Designing a minibinder against Cas5/CasD

The starting design is a helical minibinder of 67 residues that lies against the type I-E CRISPR-associated protein Cas5/CasD from Methanomicrobiales. All structures here are modelled, and every binding outcome is a prediction drawn from them, not a measurement.

Target sequence: MPEYLLFRLFGPMAAWGGMAVGEYRPAESHPSRSAVFGLVAAALGIRREEAALLRRLQEGYRMAVLVNASGNLIRDYHTTQVPSETTKKRAWPFATRREEVSVPRESLNTILSTREYFCDALYTVCLWPADDAPPYPLSALAEALRSPAFVPYLGRKSCPVTIPLQPQVIGGDNLRAAMDAAAFQDQNLLRSISRKGKGMLFWEGEDDMGFEIESRQTVPRRDVSLDRRQWQFTERKEHGALVQVPEGVR

Starting design: DFFYDFYEQFKLLRKLIKKGKLNSLSIKTFKNSFPYYFAQYIKKYGNLSKDDQKHIEFFEKHIKELR

Residues are the binder's unless assigned to the target. Helix 1 sets Gln9 and Leu12 against target Met13 and Tyr117. In the following loop, Leu22 touches target Cys119, and the Asn23 backbone hydrogen-bonds to target Asp120. Helix 2 rests Leu25 on target Leu189, Leu190 and Ile193, Phe30 on target Pro12, Pro160 and Thr162, and Tyr37 on target Val151. Each variant is made from the running best, initially this design.

1. Introduced into the binder, Asn23→Phe/Lys54→Arg gives a predicted affinity that is severely compromised. Asn23 lies against target Asp120 and Ile193 and hydrogen-bonds to target Ser192, while Lys54, in helix 3, has no stable contact. The variant cannot be placed reliably. A bulky ring may fit poorly at this partly polar site. The starting design stays.

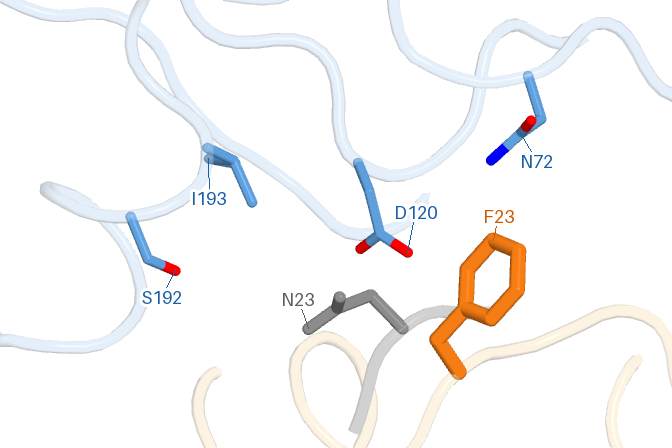
Asn23→Phe near target Asp120, Ser192 and Ile193, with the old side chain gray, the new one orange and target residues blue. Throughout, dashed lines are the polar contacts of just the one model drawn; the discussion ignores those that don't recur across predictions.

2. The Gln9→Leu/Thr29→Ser/Tyr36→Trp variant is predicted to engage the target more strongly than the running best does. Leu9 gives up a hydrogen bond to target Tyr117 but keeps the packing and adds target Cys159, suggesting that this site suits a nonpolar side chain. In helix 2, Ser29 still hydrogen-bonds to target Thr162 while leaving target Phe10 and Ile163, and Trp36 only grazes target Val151. All three mutations are carried forward.

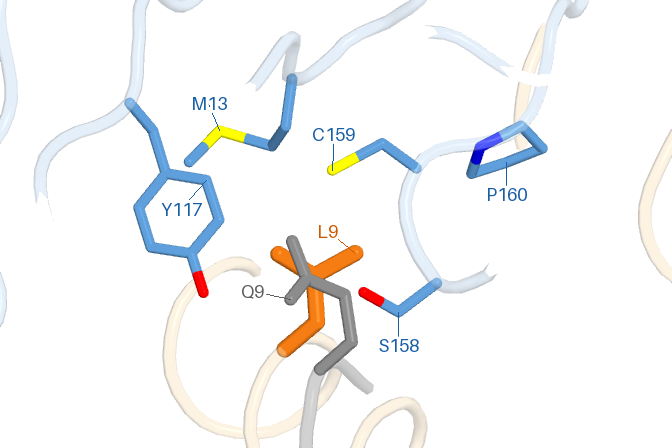
Gln9→Leu among target Met13, Tyr117, Ser158 and Cys159.

3. The Asp5→Pro/Phe6→Tyr variant is expected to bind the target worse. The binder shifts: both new helix 1 residues meet target Val151 and Pro160, and Tyr6 hydrogen-bonds to the backbone of target Val161. However, position 6 leaves target Ser158, and Leu9 leaves target Tyr117. Proline, lacking an amide hydrogen, may disturb the helix, or the added hydroxyl may favor the displaced position. Neither is kept.

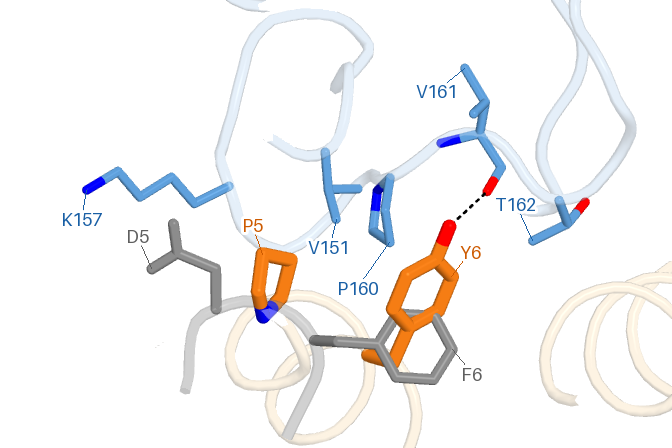
Asp5→Pro/Phe6→Tyr near target Val151, Pro160 and Val161, with the old binder laid onto the new pose.

4. Once Leu22→Asn/Tyr37→Phe is introduced, the modelled interaction weakens sharply, and no dependable pose emerges. In the running best, Leu22 covers target Pro12 and Cys119, and Tyr37 hydrogen-bonds to the backbone of target Lys157. Asparagine makes a nonpolar contact polar, and phenylalanine removes the bonding hydroxyl. Either could be responsible, and both are dropped.

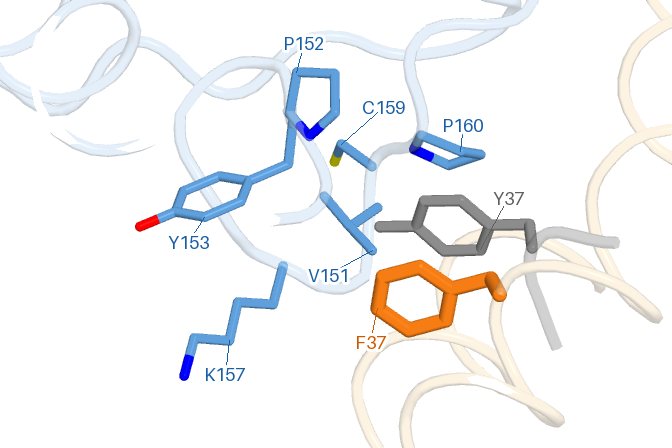
Tyr37→Phe near target Val151, Lys157 and Pro160, with the variant laid onto the earlier pose.

5. Introduced into the binder, Asn23→Ser/Tyr37→Gln gives an improved computed affinity. Ser23 lets go of target Ser192 and Ile193, but adds a side-chain hydrogen bond to target Asp120 alongside the backbone one. Gln37 stays on target Val151 and bonds to the backbone of target Val161 instead of Lys157. Nearby, Ser33 gains a bond to the backbone of target Thr162, and Phe34 reaches target Pro160. Smaller polar side chains may let helix 2 settle better. This becomes the running best.

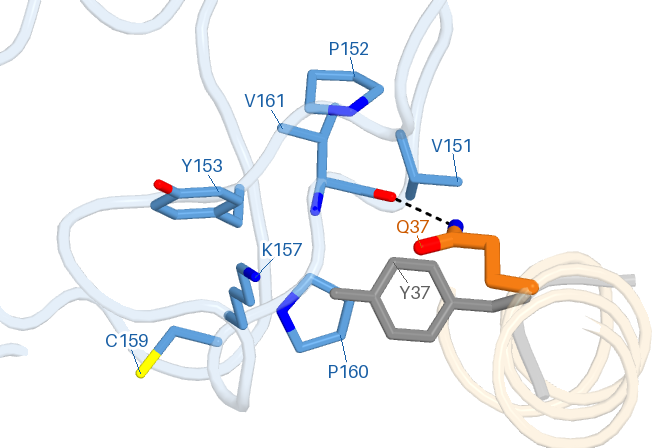
Tyr37→Gln beside target Val151, Lys157 and Val161.

6. The Leu12→Lys/Leu25→Ala variant is predicted to engage the target less strongly than the running best does. In a shifted pose, Lys12 forms a salt bridge with target Asp76 and a hydrogen bond to target Tyr117, but leaves target Ile74. Ala25 no longer reaches target Phe10 or Leu190. The new polar bonds apparently do not repay the lost hydrophobic packing, and both leucines stay.

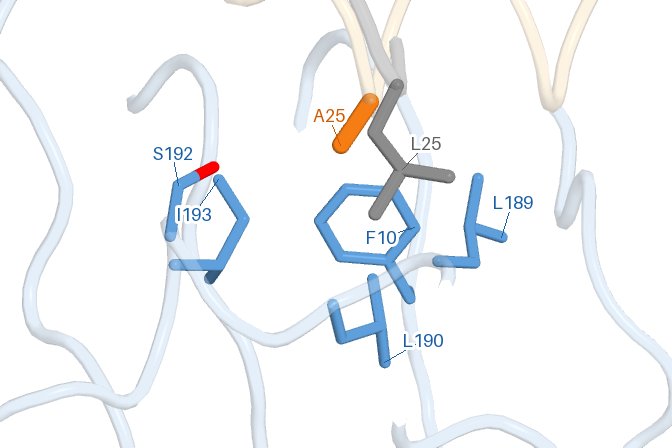
Leu25→Ala facing target Phe10, Leu189, Leu190 and Ile193.

7. The Leu9→Trp/Leu22→Met variant is expected to bind the target about as well. Trp9 keeps leucine's partners and adds target Pro12 and Pro160, while Leu13 loses target Pro12, so the large ring may simply take over a neighbor's role. Met22 reproduces the contacts with target Pro12 and Cys119. Both sites seem to tolerate another hydrophobic residue, but the running best is unchanged.

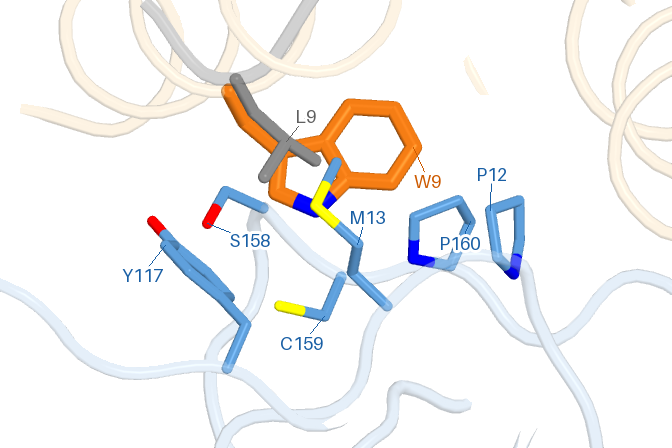
Leu9→Trp among target Pro12, Met13, Tyr117 and Pro160.

8. Once Leu25→Lys/Ser26→Pro is introduced, the predicted interaction weakens greatly, leaving the binder's position uncertain. Lysine would put a charge into the hydrophobic patch that Leu25 covers. Proline removes the hydroxyl with which Ser26 bonds to target Asp120, and may strain helix 2. The pair is discarded.

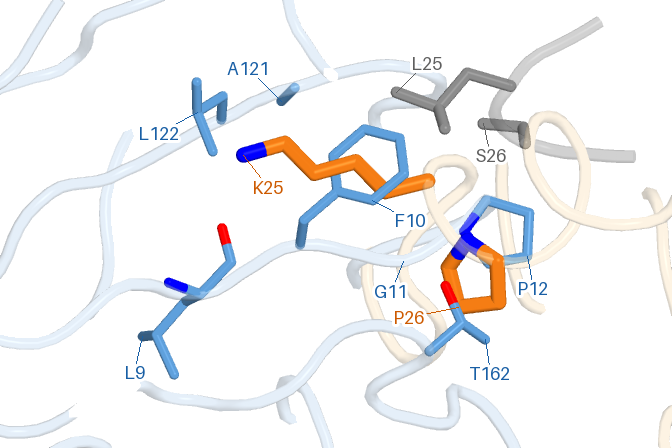
Leu25→Lys/Ser26→Pro near target Phe10, Pro12 and Thr162, with the variant laid onto the earlier pose.

9. Introduced into the binder, Leu25→Ile/Phe34→Trp lowers the predicted affinity. Ile25 keeps target Leu189 but loses target Phe10, Leu190 and Ile193. Position 34 trades target Pro160 for Val151, and Leu9 comes off target Met13. Isoleucine branches closer to the backbone than leucine, so shape may matter as well as hydrophobicity, though tryptophan's bulk could also contribute. Neither is kept.

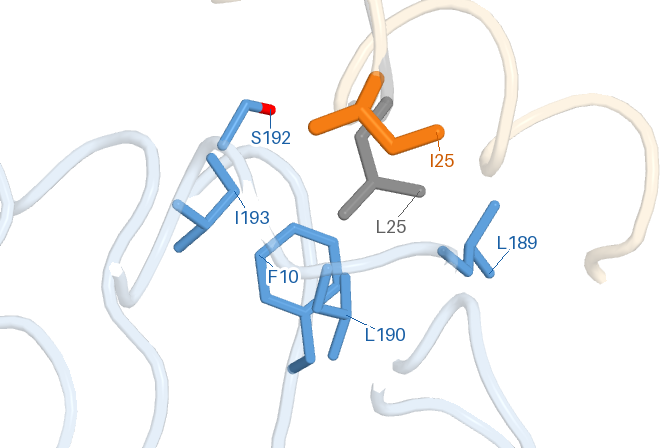
Leu25→Ile facing target Phe10, Leu189, Leu190 and Ile193.

10. The Asp5→Val/Phe30→Asp/Phe34→Leu variant is computed to engage the target far less strongly than the running best does. It has no trustworthy pose, so the old contacts are the only guide. Valine cannot keep the salt bridge that Asp5 now makes with target Arg115, and aspartate puts a charge where Phe30 covers target Pro12 and Pro160. Leu34 also removes a ring from target Pro160, and aromatic rings generally pack well on proline. All three are dropped.

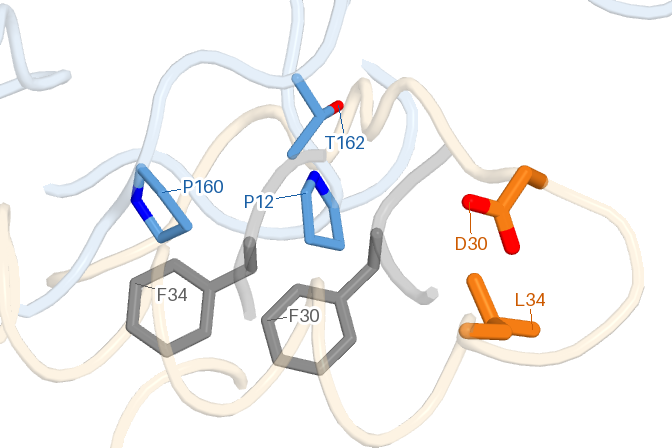
Phe30→Asp/Phe34→Leu near target Pro12, Pro160 and Thr162, with the variant laid onto the earlier pose.

11. The Leu12→Asn/Tyr45→Trp variant is predicted to bind the target much worse. Leu12 spans target Met13, Ile74, Asp76 and Tyr117, whereas Asn12 only brushes the surface. Trp45, in helix 2, finds target Phe150, but the binder shifts and Phe6 and Glu8 lose target Ser158 and His78, respectively. Helix 1 plausibly loses a hydrophobic anchor. The running best stands.

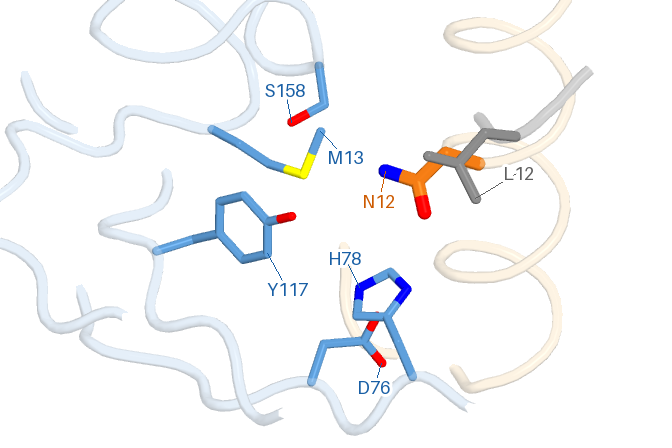
Leu12→Asn near target Met13, Asp76 and Tyr117, with the old binder laid onto the new pose.

12. Once Lys21→Arg/Leu22→Lys/Gln37→Leu is introduced, the modelled interaction weakens drastically, with no reliable placement. Lys21, in the loop, only skims target Cys119 and Asp120, so the other mutations are likelier causes. Lys22 brings charge to a nonpolar contact, and the Leu37 side chain cannot hydrogen-bond to target Val161. None is retained.

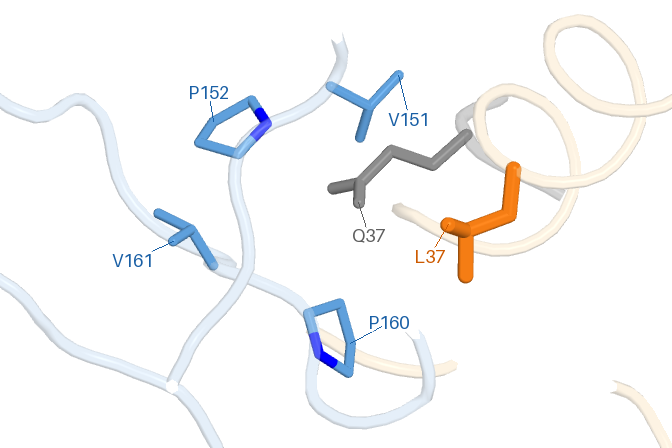
Gln37→Leu near target Val151 and Val161, with the variant laid onto the earlier pose.

13. Introduced into the binder, Phe2→His/Asn32→Phe improves the predicted affinity. Near the N-terminus, His2 gives up the contact of Phe2 with target Lys157, which Phe6 and Tyr41 now touch. Position 32, in helix 2, has no lasting contact before or after, and Ser33 loses its bond to target Thr162. The contacts do not clearly explain the gain. Both mutations are carried forward.

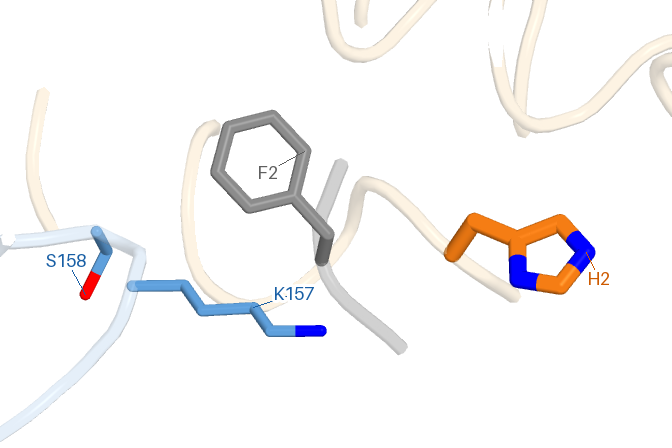
Phe2→His near target Lys157 and Ser158.

14. The Lys19→Arg/Lys44→Arg variant is expected to engage the target less strongly than the running best does. In helix 1, Arg19 just reaches target Ile74. In helix 2, Lys44 sits near the like charge of target Lys157, whereas Arg44 rests on target Phe150. These changes look harmless, so the cost may lie elsewhere: Asp5, Phe6 and Glu8 lose target Arg115, Ser158 and His78, respectively. The lysines stay.

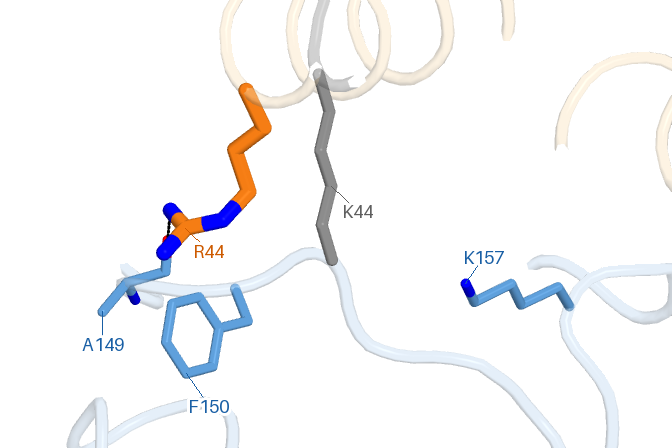
Lys44→Arg near target Phe150 and Lys157.

15. The Asp1→Ser/Asp5→Pro variant is predicted to bind the target worse. Position 1 makes no stable contact in either form. Asp5 forms salt bridges with target Arg115 and Arg156, while Pro5 merely grazes target Ser158. Lost charge pairing, a disturbed helix 1 or both could explain the result. The pair is dropped.

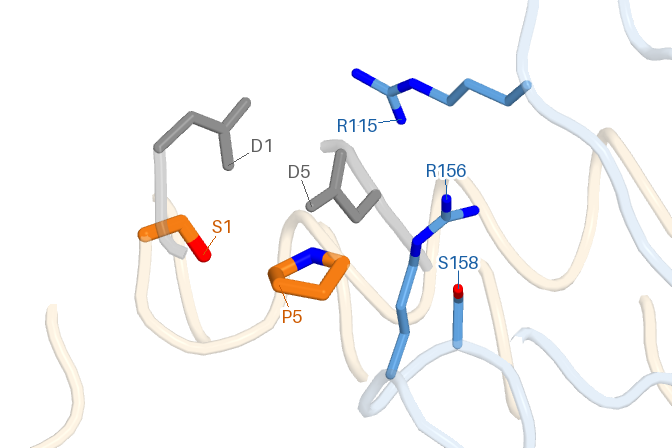
Asp1→Ser/Asp5→Pro with target Arg115, Arg156 and Ser158.

16. Once Phe6→Tyr/Lys15→Arg is introduced, the computed interaction weakens greatly. Phe6 lies on target Lys157 and Ser158, but Tyr6, in a shifted pose, has only a glancing contact with target Val151. Arg15 gains a salt bridge to target Asp76, while along the same helix Asp5 loses target Arg115 and Leu9 loses target Met13. As in variant 3, Tyr6 accompanies displacement, which suggests the hydroxyl is poorly tolerated. Neither is kept.

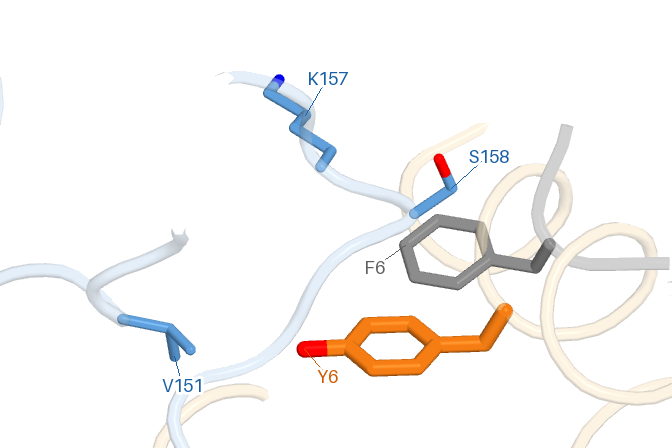
Phe6→Tyr near target Val151, Lys157 and Ser158.

The overall best is variant 13, predicted to bind far better than the starting design, with a confidently modelled interface. It carries Phe2→His/Gln9→Leu/Asn23→Ser/Thr29→Ser/Asn32→Phe/Tyr36→Trp/Tyr37→Gln.

Final design: DHFYDFYELFKLLRKLIKKGKLSSLSIKSFKFSFPWQFAQYIKKYGNLSKDDQKHIEFFEKHIKELR

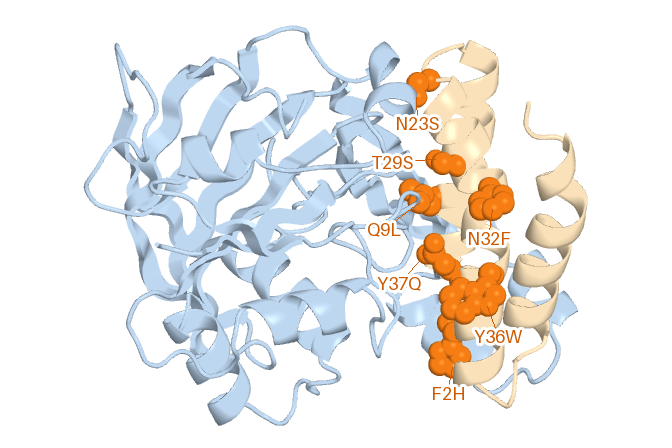
The final complex, with the target pale blue, the binder pale orange and side chains that differ from the start as orange spheres.

Because no mutation is tested alone, the preferences at each position are inferences. The predictions favor a hydrophobic center: leucine or tryptophan at 9 and leucine at 12 against target Met13 and Tyr117, and leucine or methionine at 22 against target Pro12 and Cys119. They also favor leucine at 25 on target Phe10, Leu189, Leu190 and Ile193, and phenylalanines at 30 and 34 over target Pro160.

Around this center, the favored design sets Phe6 on target Lys157 and Ser158 and pairs Asp5 with target Arg115 and Arg156. Ser23 and Ser26 hydrogen-bond to target Asp120, Ser29 to target Thr162, and Gln37 to the backbone of target Val161.

The predictions disfavor polar or charged residues at 12, 22, 25 and 30, alanine or isoleucine at 25, proline at 5 or 26, tyrosine at 6, and nonpolar replacements at 23 and 37. A new salt bridge to target Asp76 does not appear to compensate for packing lost elsewhere.